Mutating a nanobody against ribosomal protein bS18

The starting design was a 121-residue nanobody, modelled against a loop-rich face of bS18, a protein of the small subunit of the bacterial ribosome. All structures here were computed, and every effect on binding was a prediction drawn from a model's assessment of the interface, not a measurement.

Target sequence: MTTSTTPPSTSAAPQKSRNQARRRLQDYFLQNKGVEIDFKNTELMRRFISPEGKILPGRRTGLSSKNQRKVTKAVKRARAIGLLPFTNHDA

Starting nanobody: QVQLQESGGGLVQAGGSLRLSCAASGRISSFNSIGWYRQAPGKERELVATITRSGKTYYADSVRGRFTIARDNAKNTVYLQMNSLNPEDTAVYYCNANGLDRYRRRYYEYWGQGTQVTVSS

Backbone model:
Amino acid sequence: MTTSTTPPSTSAAPQKSRNQARRRLQDYFLQNKGVEIDFKNTELMRRFISPEGKILPGRRTGLSSKNQRKVTKAVKRARAIGLLPFTNHDA
Amino acid sequence: QVQLQESGGGLVQAGGSLRLSCAASGRISSFNSIGWYRQAPGKERELVATITRSGKTYYADSVRGRFTIARDNAKNTVYLQMNSLNPEDTAVYYCNANGLDRYRRRYYEYWGQGTQVTVSS
């Protein structure tokens, strides 16, 4: 007689779903709907870079994947015209 | 720590010219870039022009062909030559510099106090 002790696997609620919901609640652009992601707005771009000038990852920014990609592109454009410094250079 | 001092603003008739100056207390060759923003009443501050350490320039579309940014490292000053001014150019103009502090490896940004440019019809 074999006893099967399969503990009831708590089917994990999809962790992605909860993280996506938390991210949307924290997404700056959902909370501030009049604000555009604009590479020329360095004060706005600074919210998404570290004190060392590195682009913060999405888990730190709380942005949706879409808005994270837009912000990443905007920061890179700002660097290209000198509004933000590159972090891989002598600086 | 670093101070930026604008000068050269004033009242000018449409079609006229002004040259703004931004003198820095630190060496301007050590900034990543230095440039000009402007803010008109009731509007958001907008980028006007920048110049990088290597001399690369950028101009907003609204001023391209009319404004010229230049850097004089010997005088430690950045200039904005503004030609063919029109009333839409009326704003407070701010000097801005940015970079990374080499020793602290930290982003920095400095702003001047602003200088008023008023273009009358």

Residues are numbered sequentially along each chain, not by an antibody scheme. The nanobody gathered around the target loop running from G82 to P85. Its N32 and S33, in the first binding loop (CDR1), and N98, in CDR3, hydrogen bonded to that loop's backbone. Its T50 and framework residue L47 rested on target L83, and its L100 on target P85. To one side, nanobody Y58 met target I81, while R106, Y107 and E109 of CDR3 covered the area around target R46 and P51.

Round 1 tried N32->E in CDR1, and it ranked far worse than the starting design. The asparagine had hydrogen bonded to the backbone of target G82 and L84 and touched P85. With glutamate, the model could not place the nanobody reliably. A longer, charged side chain that cannot donate hydrogen bonds may have been a poor match for this uncharged loop.

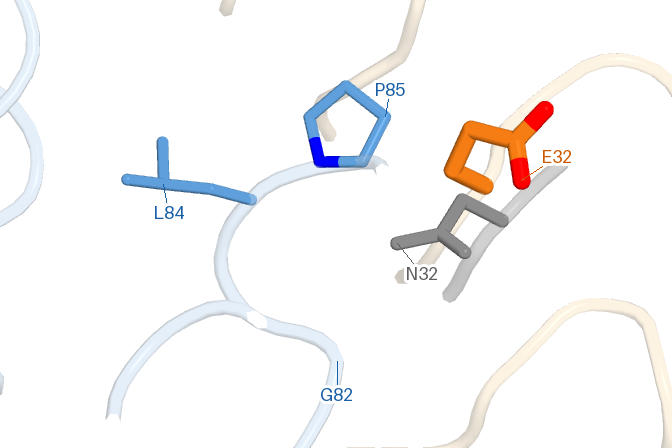
N32->E beside target G82, L84 and P85, with the old side chain in gray, the new one in orange and target residues in blue. Throughout, dashed lines are the polar contacts of just the one model drawn; only those that persist from model to model count as bonds in the text.

Next door, S33->Y made the nanobody much less likely to bind, by the model. Serine had sat against target G82 and bonded to its backbone, and the mutant had no dependable pose. A tyrosine ring probably needed more room than such a close approach allowed.

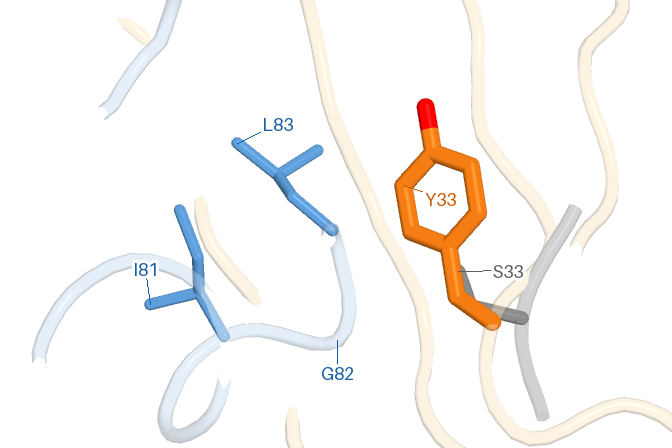
S33->Y with target I81, G82 and L83.

Round 3 made the conservative mutation N32->Q, which ranked worse than the start. Glutamine kept the amide group that had met the backbone of target G82 and L84, yet the docking became uncertain. Its one extra carbon suggested that reach mattered here as well as chemistry.

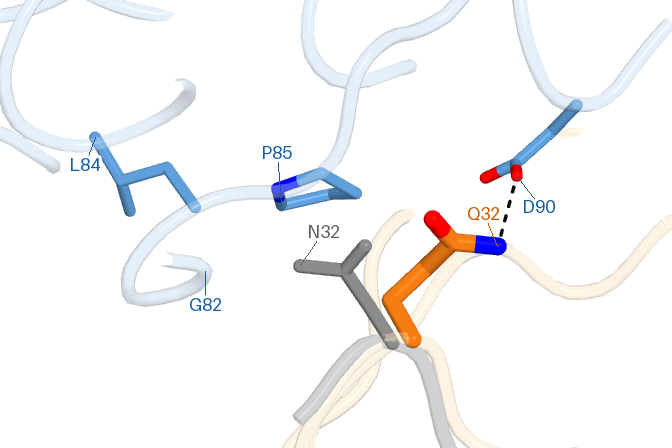
N32->Q near target G82, L84, P85 and D90.

In CDR3, R106->W was expected to hurt. Both arginine and tryptophan lay against target P51, so the contacts did not explain the drop. Losing a positive charge near target E52 was one possible cause.

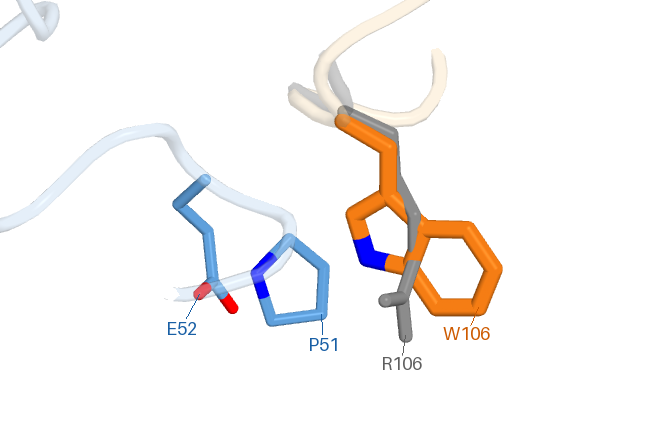
R106->W alongside target P51 and E52.

Round 5 combined S33->D/L100->I/Y107->E and ranked far below the start. Nanobody Y107 had leaned on target R46, L84 and P85, while L100 touched P85 and S33 bonded to G82. No trustworthy complex emerged. Two new acids around a largely nonpolar loop were a plausible problem, though the three mutations could not be judged separately.

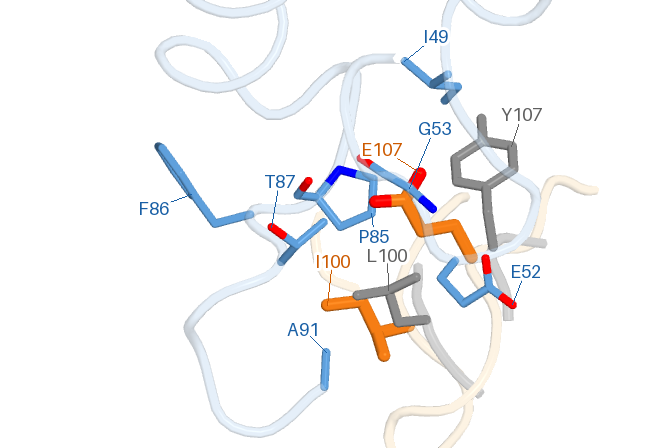
Y107->E and L100->I, with the variant overlaid on the earlier design's pose, among target residues including I49, E52, P85 and T87.

With N32->F/L100->F, binding became less likely in the model's view. The ring of F32 lay on target G82, L84 and P85 in place of the asparagine's hydrogen bonds, and F100 met target H89 instead of P85. Nanobody N98 also lost its bonds to the backbone of target G82 and L83, and Y107 came off target L84. Together, the rings seemed to disturb their neighbours' fit.

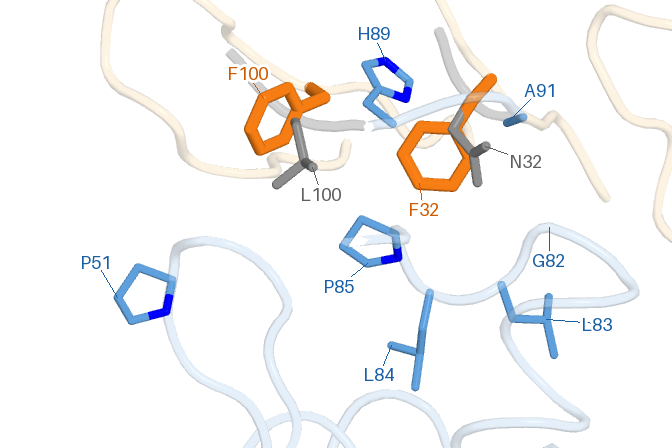
N32->F and L100->F with target residues including G82, L83, L84, P85 and H89.

Round 7, N98->S/L100->F/Y107->F, ranked far worse. Nanobody N98 had bonded to the backbone of target G82 and L83, and the other two residues had shared target P85. Serine may have been too short to replace those bonds, but the pose was too uncertain to check, and any of the three mutations could have contributed.

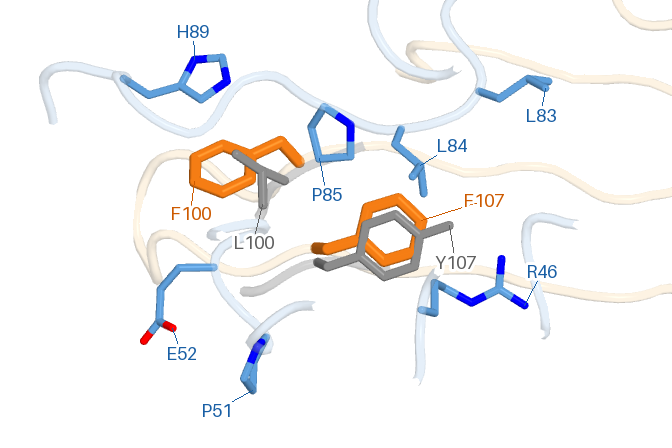
Y107->F and L100->F amid target residues including R46, P51, L84, P85 and H89.

Round 8 paired Y58->F/Y107->L, and the model judged it more likely to bind than the start. In CDR2, F58 kept the contact with target I81 and added F39 and K40. In CDR3, L107 gave up target R46 and L84 for I49 and G53, while retaining P85 and a backbone-to-backbone hydrogen bond with P51. Purely nonpolar side chains may have fitted these patches better, although neither mutation was tested alone. Both were carried forward in the best design so far.

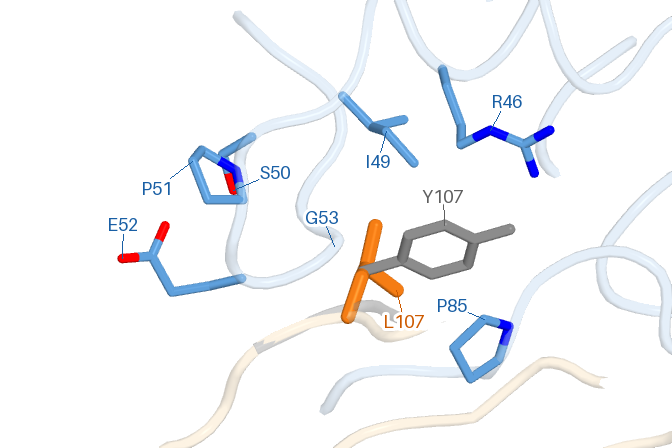
Y107->L with target R46, I49 through G53, and P85.

On that new background, N32->I was expected to hurt badly. Isoleucine is close to asparagine in size, but it branches near the backbone and has no polar group to offer target G82 and L84. The model found no convincing placement, perhaps because both shape and polarity had changed.

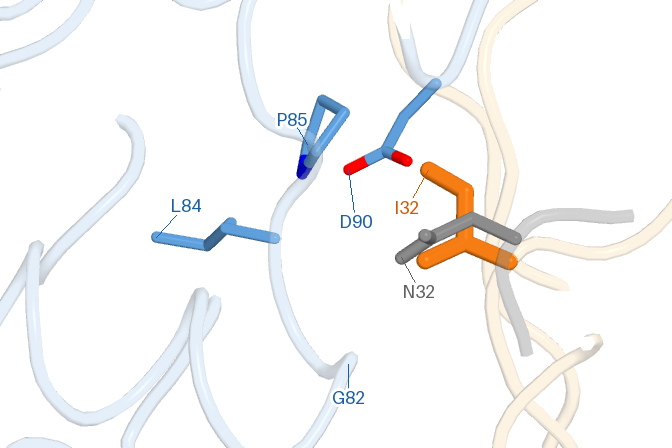
N32->I next to target G82, L84, P85 and D90.

Round 10 introduced S33->K/F58->L/L107->F, which ranked far worse than the best design so far. It put a long, charged chain where serine had met target G82, and altered the residues touching target F39 and I49. Crowding at nanobody position 33 would fit the earlier tyrosine result, but with three mutations and no reliable pose, that remained a guess.

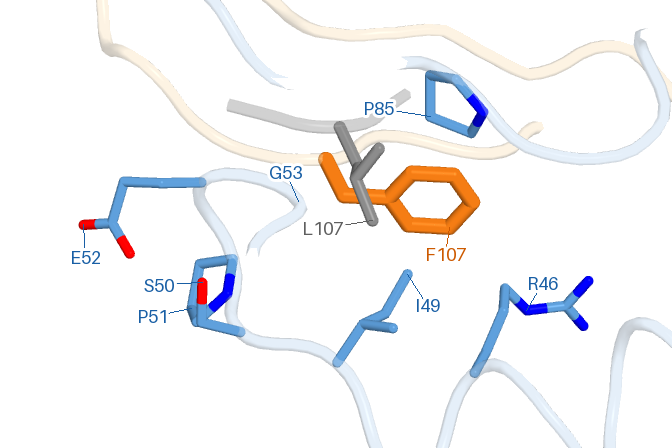
L107->F with target R46, I49 through G53, and P85.

The pair T50->Y/N98->P left the design far less likely to bind, by the model, and its position on the target unresolved. In CDR2, T50 had touched target L83, where tyrosine might have been too bulky. Proline could not donate hydrogen bonds to the target backbone as an asparagine can, and might also have bent CDR3.

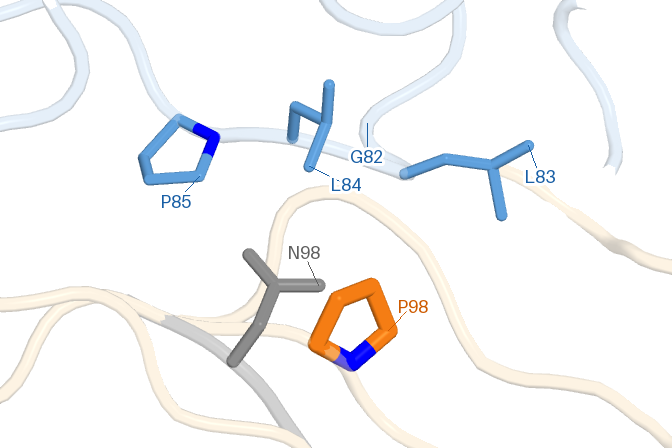
N98->P beside target G82 through P85.

In round 12, S33->T/F58->N/L100->G ranked far worse. It added a methyl group beside target G82, removed the ring that had covered target F39, K40 and I81, and deleted a side chain touching target P85. The model could not settle on a complex. Lost nonpolar contact was a reasonable suspect, though no single mutation could be blamed.

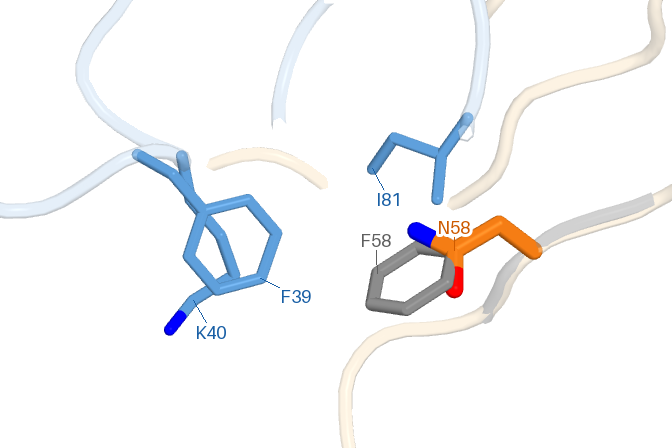
F58->N, with the variant superimposed on the earlier design's pose, near target F39, K40 and I81.

Round 13 made the single mutation T50->M, which was expected to hurt a great deal. Methionine still touched target L83, but its surroundings shifted. Nanobody Y37 gained a hydrogen bond to target T42 and F58 reached L83, while S33 lost its hold on target G82 and L47 left L83. The longer side chain apparently nudged the nanobody into a less favorable seat.

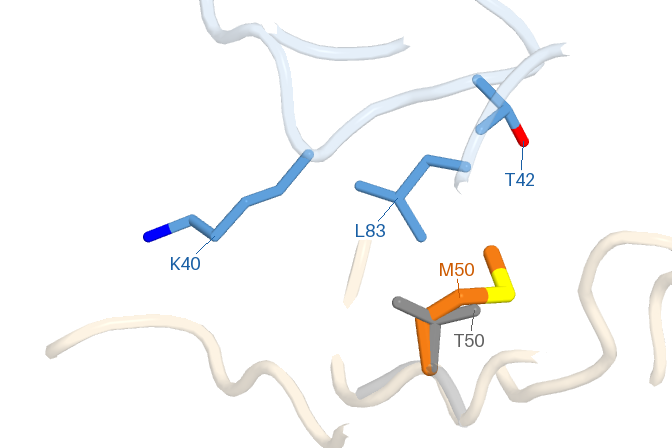
T50->M, with the old binder placed on the new pose, near target K40, T42 and L83.

Round 14 tried T50->M/L100->W/E109->F, and it ranked better than the best design so far. M50 again lay on target L83. W100 kept target P85 and extended to E52 and T87, and F109 exchanged a salt bridge with target R46 for packing against R46 and L84. Nanobody S33 moved its backbone hydrogen bond from target G82 to L83, N32 gained a bond to L83 and contact with L84, and L47 again left L83.

Since methionine alone had ranked so poorly, one or both CDR3 rings evidently made the difference, perhaps by covering more of the target. Flat aromatic faces often sit well on proline and arginine. All three mutations were kept.

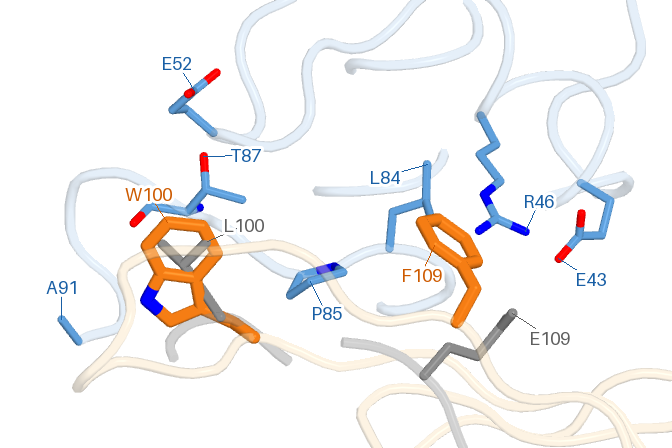
L100->W and E109->F among target residues including R46, E52, L84, P85 and T87.

Adding a methyl group to CDR3 with G99->A was expected to help. Glycine had only grazed target P85, and alanine made no consistent target contact, so direct packing did not explain the gain. Framework residue W111 picked up a hydrogen bond to target E43, while nanobody N32 lost its bonds to the backbone of target G82 and L83. Alanine is less flexible than glycine and may have steadied CDR3. The mutation joined the best design so far.

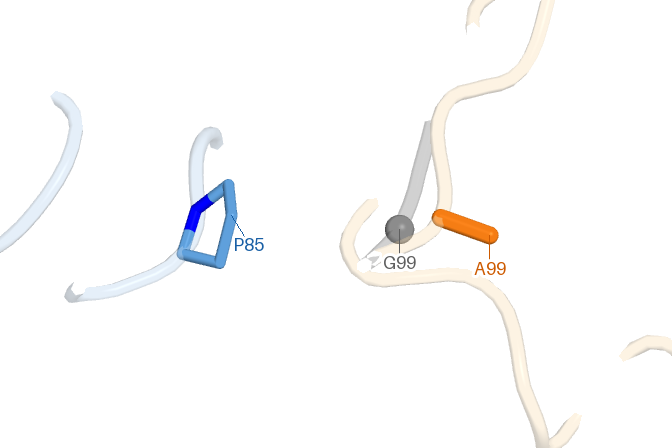
G99->A near target P85.

Round 16, N32->E/S33->M/R105->F, ranked far worse than that design and gave no credible pose. Beforehand, nanobody N32 had rested on target P85, S33 had touched L83 and bonded to its backbone, and R105 had only brushed E52 and A91. The CDR1 mutations were the likelier culprits, since N32->E alone had ranked far worse on the starting design.

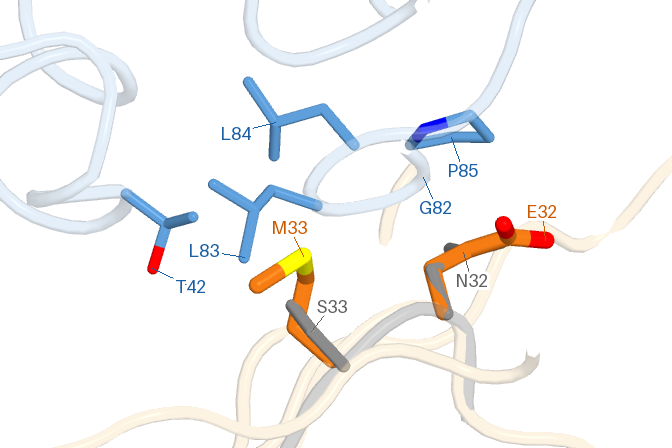
S33->M and N32->E, with the variant overlaid on the earlier design's pose, near target T42 and G82 through P85.

With L107->Y/F109->S, the nanobody was far less likely to bind, by the model. The restored tyrosine recovered its original contacts with target R46, L84 and P85 and kept the backbone bond to P51. Serine, however, hardly reached target R46, where phenylalanine had covered T42, R46 and L84. Framework residues Y37 and L47 also lost contact with target N41. Removing the ring at 109 looked like the main cost, though it was not tested alone.

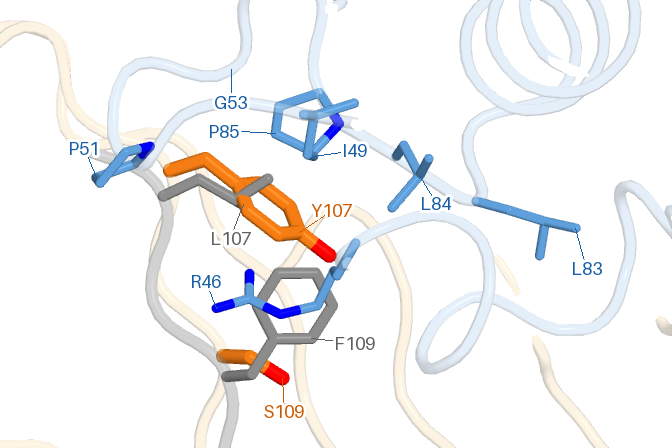
L107->Y and F109->S with target residues including R46, P51, L84 and P85.

The best design overall came from round 15 and carried T50->M/Y58->F/G99->A/L100->W/Y107->L/E109->F. It ranked far better than the start, and the model was confident in its interface.

Final nanobody: QVQLQESGGGLVQAGGSLRLSCAASGRISSFNSIGWYRQAPGKERELVAMITRSGKTFYADSVRGRFTIARDNAKNTVYLQMNSLNPEDTAVYYCNANAWDRYRRRLYFYWGQGTQVTVSS

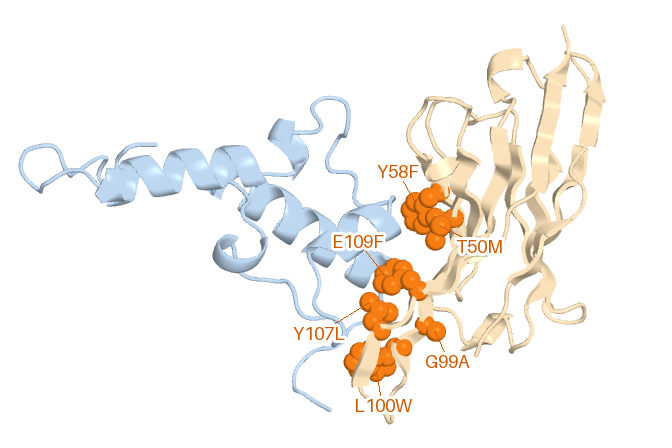
The whole final complex, with the target in pale blue, the binder in pale orange and side chains that differ from the start as orange spheres.

For a binder to this face of bS18, the predictions favored small polar side chains against the target's G82 to P85 loop. Nanobody S33 and N98 ended up bonded to the backbone of target L83, with N32 resting on P85. Every variant that changed one of these ranked lower, although N98 was never changed alone. N32 finished without its hydrogen bonds, so its value may have lain partly in its shape.

Around that core, the model preferred nonpolar side chains: F58 on target F39, K40, I81 and L83, W100 across E52, P85 and T87, F109 on T42, R46 and L84, and L107 on G53 and P85, with its backbone bonded to P51. M50 on target L83 was favored only alongside W100 and F109, and alanine ranked above glycine at nanobody position 99. Polar contacts completed the interface, with nanobody R106 forming a salt bridge to target E52, and Y37, N96 and W111 hydrogen bonding to the target's N41 to E43 stretch. The predictions argued against bulk or charge at nanobody positions 32 and 33, against tryptophan at 106 and, less directly, against replacing N98 or removing the rings at 58 and 109.